# Substitutions in a nanobody modelled against a Streptomyces anti-anti-sigma factor

The target is an anti-anti-sigma regulatory factor from Streptomyces.

Target sequence: MNHHYRLTPHLVVVLEDVVDIGNVHEVQRWMCAVARTGEHRSVVADVRSPLLTSTALHMLFAFQGVVNDEGRSLSLLVRHPLALKVLRLTDLHAAFHLVPALPEPLGAAKVRGWG

Starting nanobody, numbered sequentially along the chain: QVQLVESGGGLVQAGGSLRLSCAVSGRTYNIFAMGWFRQAPGKEREFVATILWFSGRPLYADSVKGRFTISRDTAKNMVFLQMNSLKIEDTALYYCAVMDGPDLDRQRNPSGYKYWGQGTQVTVSS

In silico complex, binder last:
């Protein structure tokens, strides 16, 4: 189930569900609503779904535009290797700020994987 | 709203060169790719070249490959088309267009582009 949490100074939005034509508008409304409830300058989309559809990519690119218009940044963590490979083969990795991992909940020294 | 303004068109002899420019202005929006299309009288609009905004990777129609070069300036929201070794068949109204999302399978298709300019005329004479 999709959810969010704070990892100060970051807002983490977790996408567990596959995003497709059937749910994209609901997911996008939820992500935008969550982003507006906080004042975090950094948003991390933690993409855990095994399939990253073209619909999901359109939504994520649009969401990045909204976040950037507010002077905030979006980072993308893509968990599944096949989804990450598709991004690289299509050059979409250049359109997003990809990070290799979330920062550790404790200890500032481990924040390096946080992009 | 969003406006695209092409410039640099004109009359040129075959074998000559022209450089087209396109500036995007208006409200903030996402640019995923920018492209050039052209339309001769009585023909359908055809793909010329496109460039992925963030990577700078270009794609060309076979008919212009080696003669035309697309480039962009991301700081100024501009795209350019350097046209060398121009031929009479390059005569057309050249349009600049913006793709605002990752429709990669439509990069060569006008249907993948949301915003369009008014066009700039290129006329190549013998």
């Amino acid at each position: 189930m999709n959810h969010h949490y704070r990892l100060t100074p970051h807002l983490v939005v977790v996408l567990e569900d596959v995003v497709d034509i059937g749910n994209v508008h609901e997911v996008q409304r939820w992500m935008c609503a969550v982003a507006r409830t906080g004042e975090h300058r950094s948003v991390v989309a933690d993409v855990r779904s095994p399939l990253l559809t073209s619909t999901a990519l359109h939504m994520l690119f649009a969401f990045q535009g909204v976040v950037n218009d507010e002077g905030r940044s979006l980072s993308l963590l893509v968990r599944h290797p096949l989804a990450l490979k598709v991004l690289r083969l299509t050059d979409l990795h250049a359109a997003f700020h990809l990070v290799p991992a979330l920062p550790e909940p404790l200890g500032a020294a481990k924040v390096r994987g946080w992009g | 709203q969003v406006q695209l303004v092409e410039s640099g068109g004109g009359l040129v002899q075959a074998g000559g060169s022209l450089r087209l420019s396109c500036a995007v202005s208006g409200r903030t929006y996402n640019i995923f790719a920018m492209g050039w299309f052209r339309q001769a009288p009585g023909k359908e609009r055809e793909f010329v070249a496109t460039i992925l905004w963030f990577s700078g990777r270009p794609l060309y129609a076979d008919s212009v490959k080696g003669r035309f070069t697309i480039s962009r300036d991301t700081a100024k929201n501009m795209v350019f088309l350097q046209m060398n070794s121009l031929k009479i068949e390059d005569t057309a109204l050249y349009y600049c267009a913006v793709m605002d999302g990752p429709d990669l399978d439509r990069q060569r298709n006008p249907s993948g582009y949301k915003y369009w300019g008014q066009g700039t005329q290129v006329t190549v004479s013998s």

All structures and effects described here are computed predictions, and no binding was measured.

## F32→I/R57→E

In the starting design, the initial reference, CDR1 residue F32 rests against target F61 and L92, and CDR2 residue R57 forms a salt bridge with target D91. When F32→I/R57→E is introduced, predicted binding is greatly weakened. No reliable pose emerges. Glutamate may repel D91, and isoleucine offers less nonpolar surface than the ring.

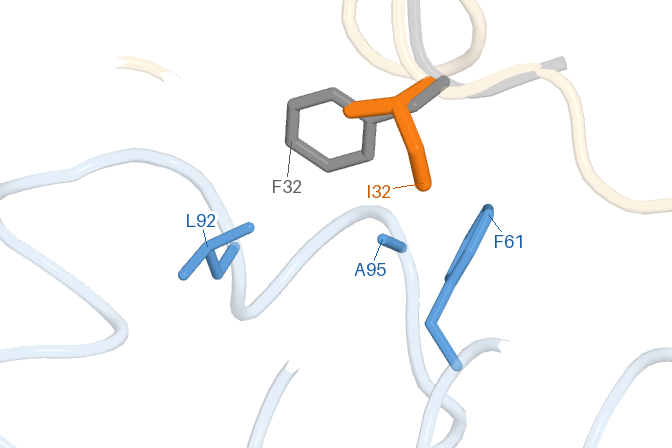
F32→I overlaid on the reference pose near target F61, L92 and A95, with the old side chain gray, the new one orange and target residues blue. Each close-up shows one of several predicted models, with close polar atoms joined by dashes; only those that persist from model to model count as bonds in the text.

## S55→Y/P102→H

S55 in CDR2 hydrogen-bonds to target D91, while P102 in CDR3 lies against target L57, H58, F61 and L92. Together, S55→Y/P102→H pushes predicted binding sharply downward. The model cannot place this variant with confidence. Tyrosine may be too long to reproduce serine's bond, and polar histidine may suit the largely hydrophobic patch poorly.

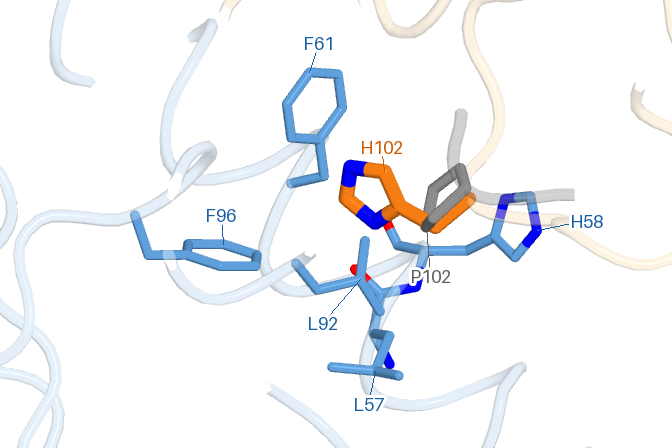
P102→H overlaid on the reference pose near target L57, H58, F61 and L92.

## F54→W/R57→H

F54 in CDR2 covers target A94 and A95, and R57 pairs with target D91. The F54→W/R57→H variant's predicted affinity sinks far below the reference. Its pose is uncertain. Histidine is shorter than arginine and mostly neutral, so it probably cannot keep the salt bridge, while tryptophan may crowd the alanines.

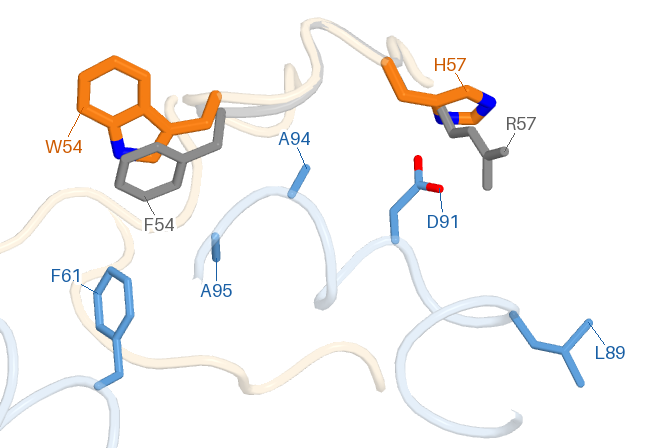
F54→W/R57→H overlaid on the reference pose near target D91, A94 and A95.

## N30→A/F54→I

N30 in CDR1 only grazes target F61, A62 and G65, whereas F54 sits on the target's alanine pair. Engineered into the reference, N30→A/F54→I greatly loosens modelled binding. No dependable complex results. Branched isoleucine may cover the alanines less well than a flat ring, although N30→A could also contribute.

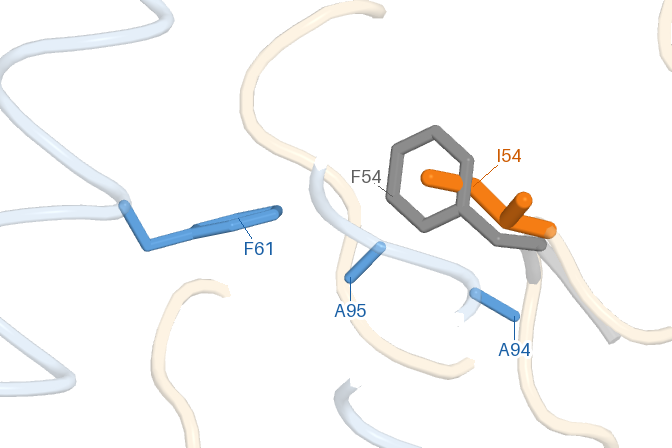
F54→I overlaid on the reference pose near target F61, A94 and A95.

## L52→R/R106→N

L52 in CDR2 makes marginal contact with target D91, and R106 in CDR3 has no stable target contact. In this binder, L52→R/R106→N boosts predicted binding, and the variant becomes the reference.

R52 forms a salt bridge with D91 and hydrogen-bonds to the target T90 backbone, while N106 stays unengaged. Elsewhere, the binder loses the R57 bridge to D91, the P102 contact with target L92 and the D103 hydrogen bond to target H58. A long, positive side chain plausibly suits this acidic loop better than leucine, but neither substitution is tested alone.

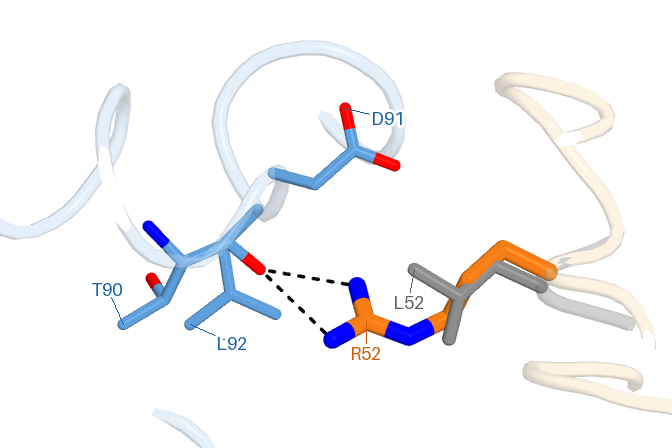
L52→R beside target T90, D91 and L92.

## R52→K/D103→Y

R52 now engages target T90 and D91, and D103 in CDR3 only brushes target H58. When R52→K/D103→Y is introduced, predicted binding is severely weakened. The pose becomes unreliable. Lysine keeps the charge but lacks arginine's broad hydrogen-bonding head, and a bulky tyrosine may disturb CDR3.

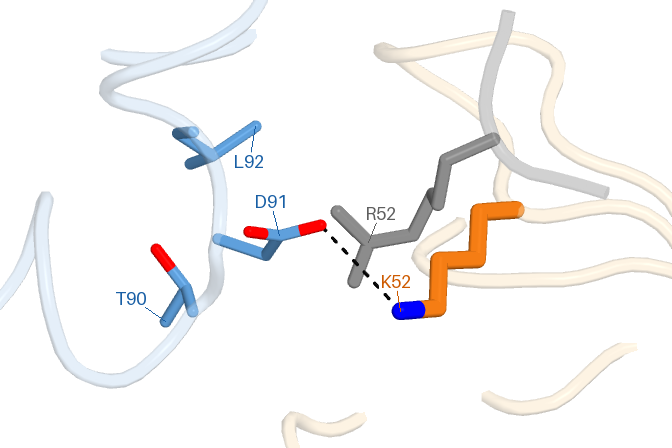
R52→K beside target T90, D91 and L92.

## Y29→K/R52→K

Y29 in CDR1 leans on target D69, and R52 bonds to target T90 and D91. Overall, Y29→K/R52→K pushes predicted binding downward.

K52 keeps the T90 backbone bond and touches D91, but forms no salt bridge. K29 finds no stable partner, and binder R27 loses its bridge to D69. The return of the R57–D91 bridge and the P102–L92 contact apparently does not compensate. Since lysine at 52 permits a pose here, D103→Y may account for part of the previous variant's larger drop.

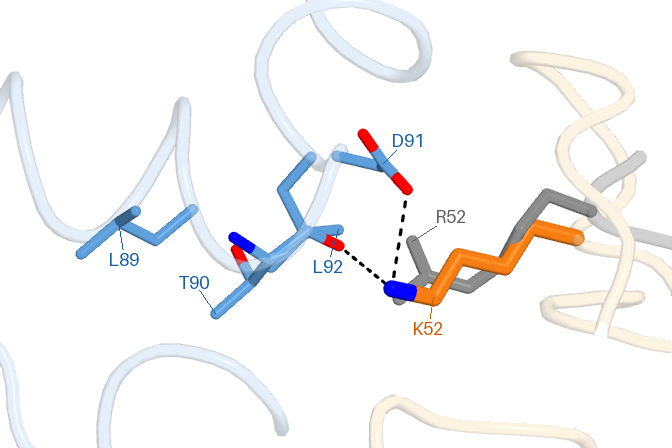
R52→K beside target L89, T90, D91 and L92.

## N30→Y/S55→Y

N30 lightly touches target F61 and G65, and S55 hydrogen-bonds to target D91. The N30→Y/S55→Y variant's computed affinity falls far below the reference. No trustworthy pose is found. This second large loss involving S55→Y suggests that the position needs a small side chain, and leaves the effect of a ring at 30 unresolved.

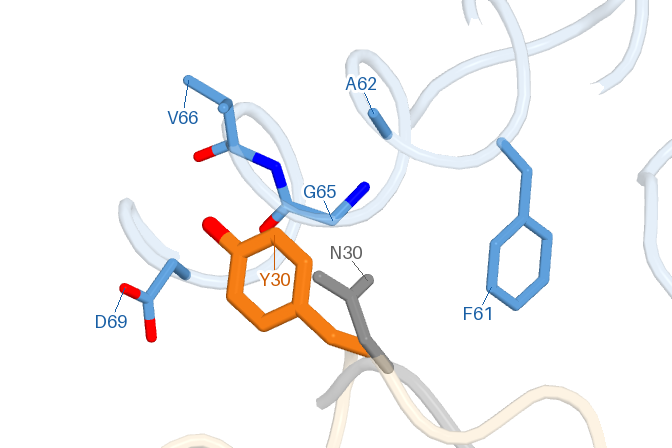
N30→Y beside target F61, A62, G65 and D69.

## Y29→F/D103→N

Y29 contacts target D69, while D103 lies at the edge of target H58. Engineered into the reference, Y29→F/D103→N greatly loosens predicted binding. The model settles on no clear pose. These conservative substitutions remove only a hydroxyl and a charge, and the contacts do not explain so large an effect.

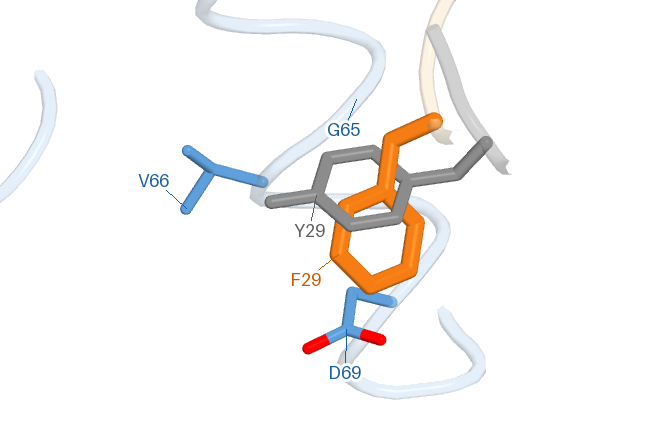
Y29→F overlaid on the reference pose near target G65, V66 and D69.

## Y29→V/P102→W

Y29 rests on target D69. P102 lies against target L57, H58 and F61, with a backbone hydrogen bond to H58. In this binder, Y29→V/P102→W strongly reduces predicted binding. The variant has no well-defined pose. Tryptophan may be too large for the space beside this helix, and valine may not reach D69.

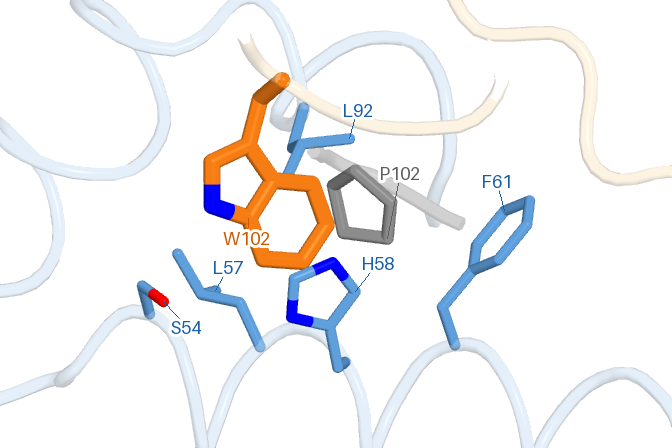
P102→W beside target S54, L57, H58, F61 and L92.

## N30→F/P102→I

N30 makes little contact with target F61 and G65, while P102 sits on target L57, H58 and F61. When N30→F/P102→I is introduced, predicted binding is improved, and this variant becomes the reference.

The pose shifts. F30 lies against target H58, F61 and L92, and I102 fits among target S54, L57, H58, T90 and L92. Binder F32 moves from F61 and L92 to T90, and the R27–D69 bridge is lost. R52 gains a hydrogen bond to the target L89 backbone and closer packing with D91. The two nonpolar side chains probably cover the hydrophobic patch more fully, though their contributions cannot be separated.

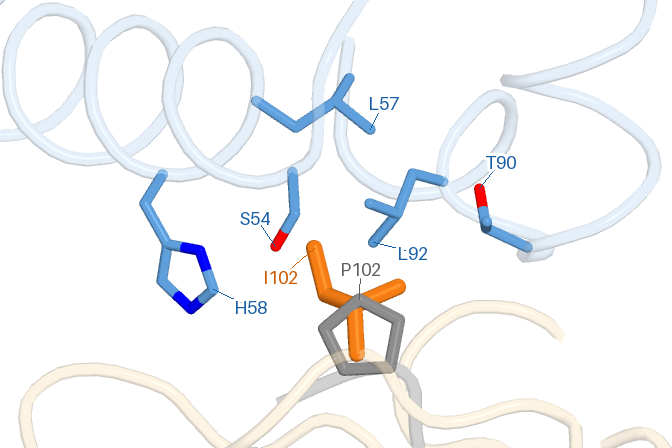
P102→I beside target S54, L57, H58, T90 and L92, with the earlier binder overlaid on the new pose.

## Y29→K/F32→V

Y29 now only skims target F61, and F32 rests on target T90. Together, Y29→K/F32→V pushes predicted binding steeply downward.

K29 remains peripheral, and V32 contacts target L92 instead of T90. R52 loses its T90 backbone bond, and I102 loses target H58 and L92. New contacts from binder F30 to target L57 and binder D100 to H58 apparently do not offset this. The ring at 32 may help hold its neighbours in position.

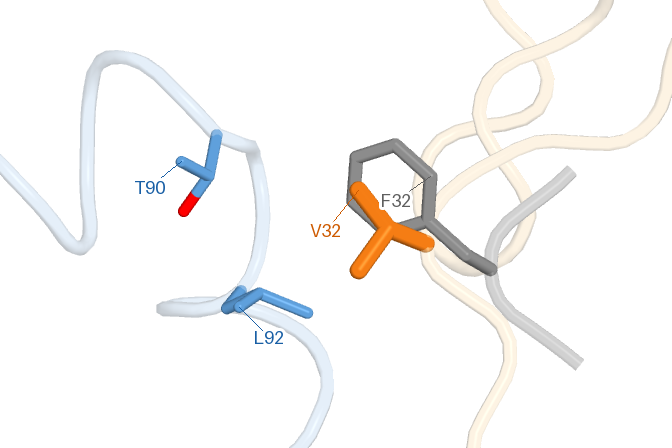
F32→V beside target T90 and L92.

## Y29→N/D100→T

Y29 is marginal to target F61, and D100 in CDR3 makes a backbone hydrogen bond to target H58. The Y29→N/D100→T variant's predicted affinity rises above the reference, which it replaces. N29 remains marginal and T100 keeps the backbone bond, so the contacts do not explain the gain. Removing a charge near the interface or altering loop shape might contribute.

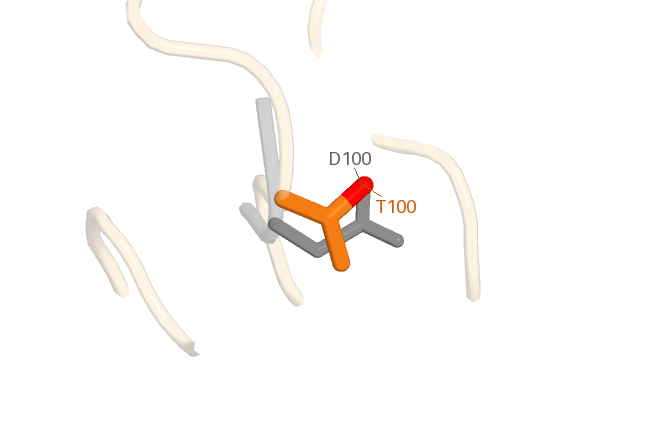
D100→T, with no target residue close enough to be drawn.

## F32→L/I102→W

F32 contacts target T90, and I102 lies among target S54, L57, H58, T90 and L92. Engineered into the reference, F32→L/I102→W greatly loosens modelled binding. No credible pose is obtained. Tryptophan may again overfill the site at 102, and leucine, like the other aliphatic residues tried at 32, may be a poor replacement for the ring.

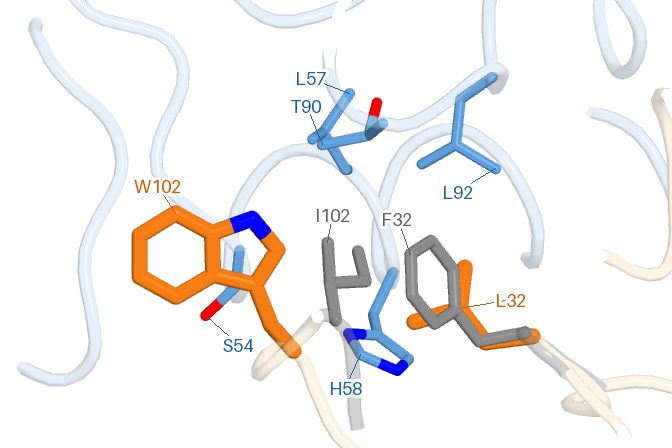
F32→L/I102→W overlaid on the reference pose near target S54, L57, H58, T90 and L92.

## R52→Y/R57→P

In the current reference, R52 and R57 both form salt bridges with target D91, and R52 also bonds to the backbone of target L89 and T90. In this binder, R52→Y/R57→P sharply reduces predicted binding. The complex cannot be modelled reliably. Both positive partners of D91 are removed, and proline may also distort CDR2.

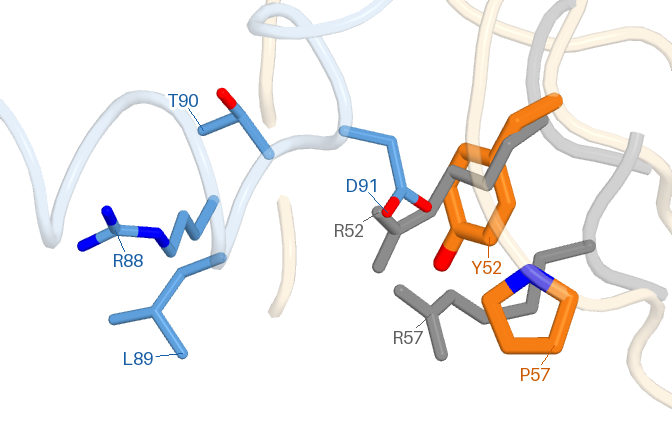
R52→Y/R57→P overlaid on the reference pose near target R88, L89, T90 and D91.

## The final design and the target's preferences

The best design carries Y29→N/N30→F/L52→R/D100→T/P102→I/R106→N. It is predicted to bind far better than the starting nanobody, and its interface is modelled with confidence.

Final sequence: QVQLVESGGGLVQAGGSLRLSCAVSGRTNFIFAMGWFRQAPGKEREFVATIRWFSGRPLYADSVKGRFTISRDTAKNMVFLQMNSLKIEDTALYYCAVMTGIDLDNQRNPSGYKYWGQGTQVTVSS

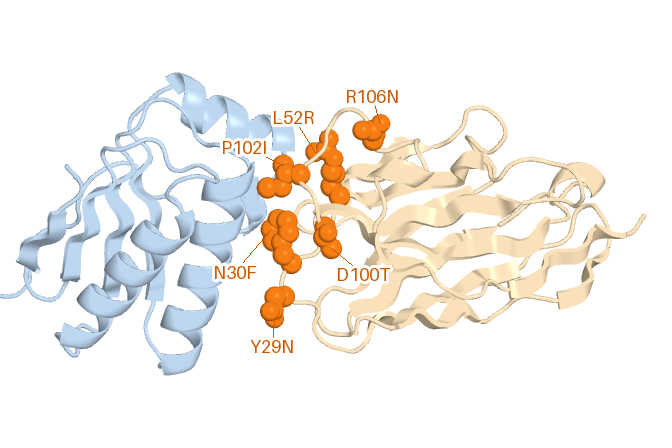
The final complex, with the target pale blue, the binder pale orange and side chains that differ from the start as orange spheres.

Around the target's D91 loop, the predictions favor positive charge and hydrogen-bond donors. Binder R52 and R57 pair with D91, the small S55 hydrogen-bonds to it, and R52 also reaches the backbone of L89 and T90.

On the neighbouring helices, they favor nonpolar side chains of matched size. Binder F30 covers target H58, F61 and L92, F32 rests on T90, and F54 spans F61, L92, A94 and A95. In CDR3, I102 sits between the target's S54–H58 stretch and T90/L92, L104 contacts L89, and T100 makes a backbone bond to H58.

Because every variant changes a pair of residues, the cautions for single positions are inferences. The predictions argue against replacing either arginine, even with lysine at 52, and against tyrosine at 55, histidine or tryptophan at 102, and changes at D103. They also disfavor aliphatic residues in place of F32, and isoleucine or tryptophan in place of F54.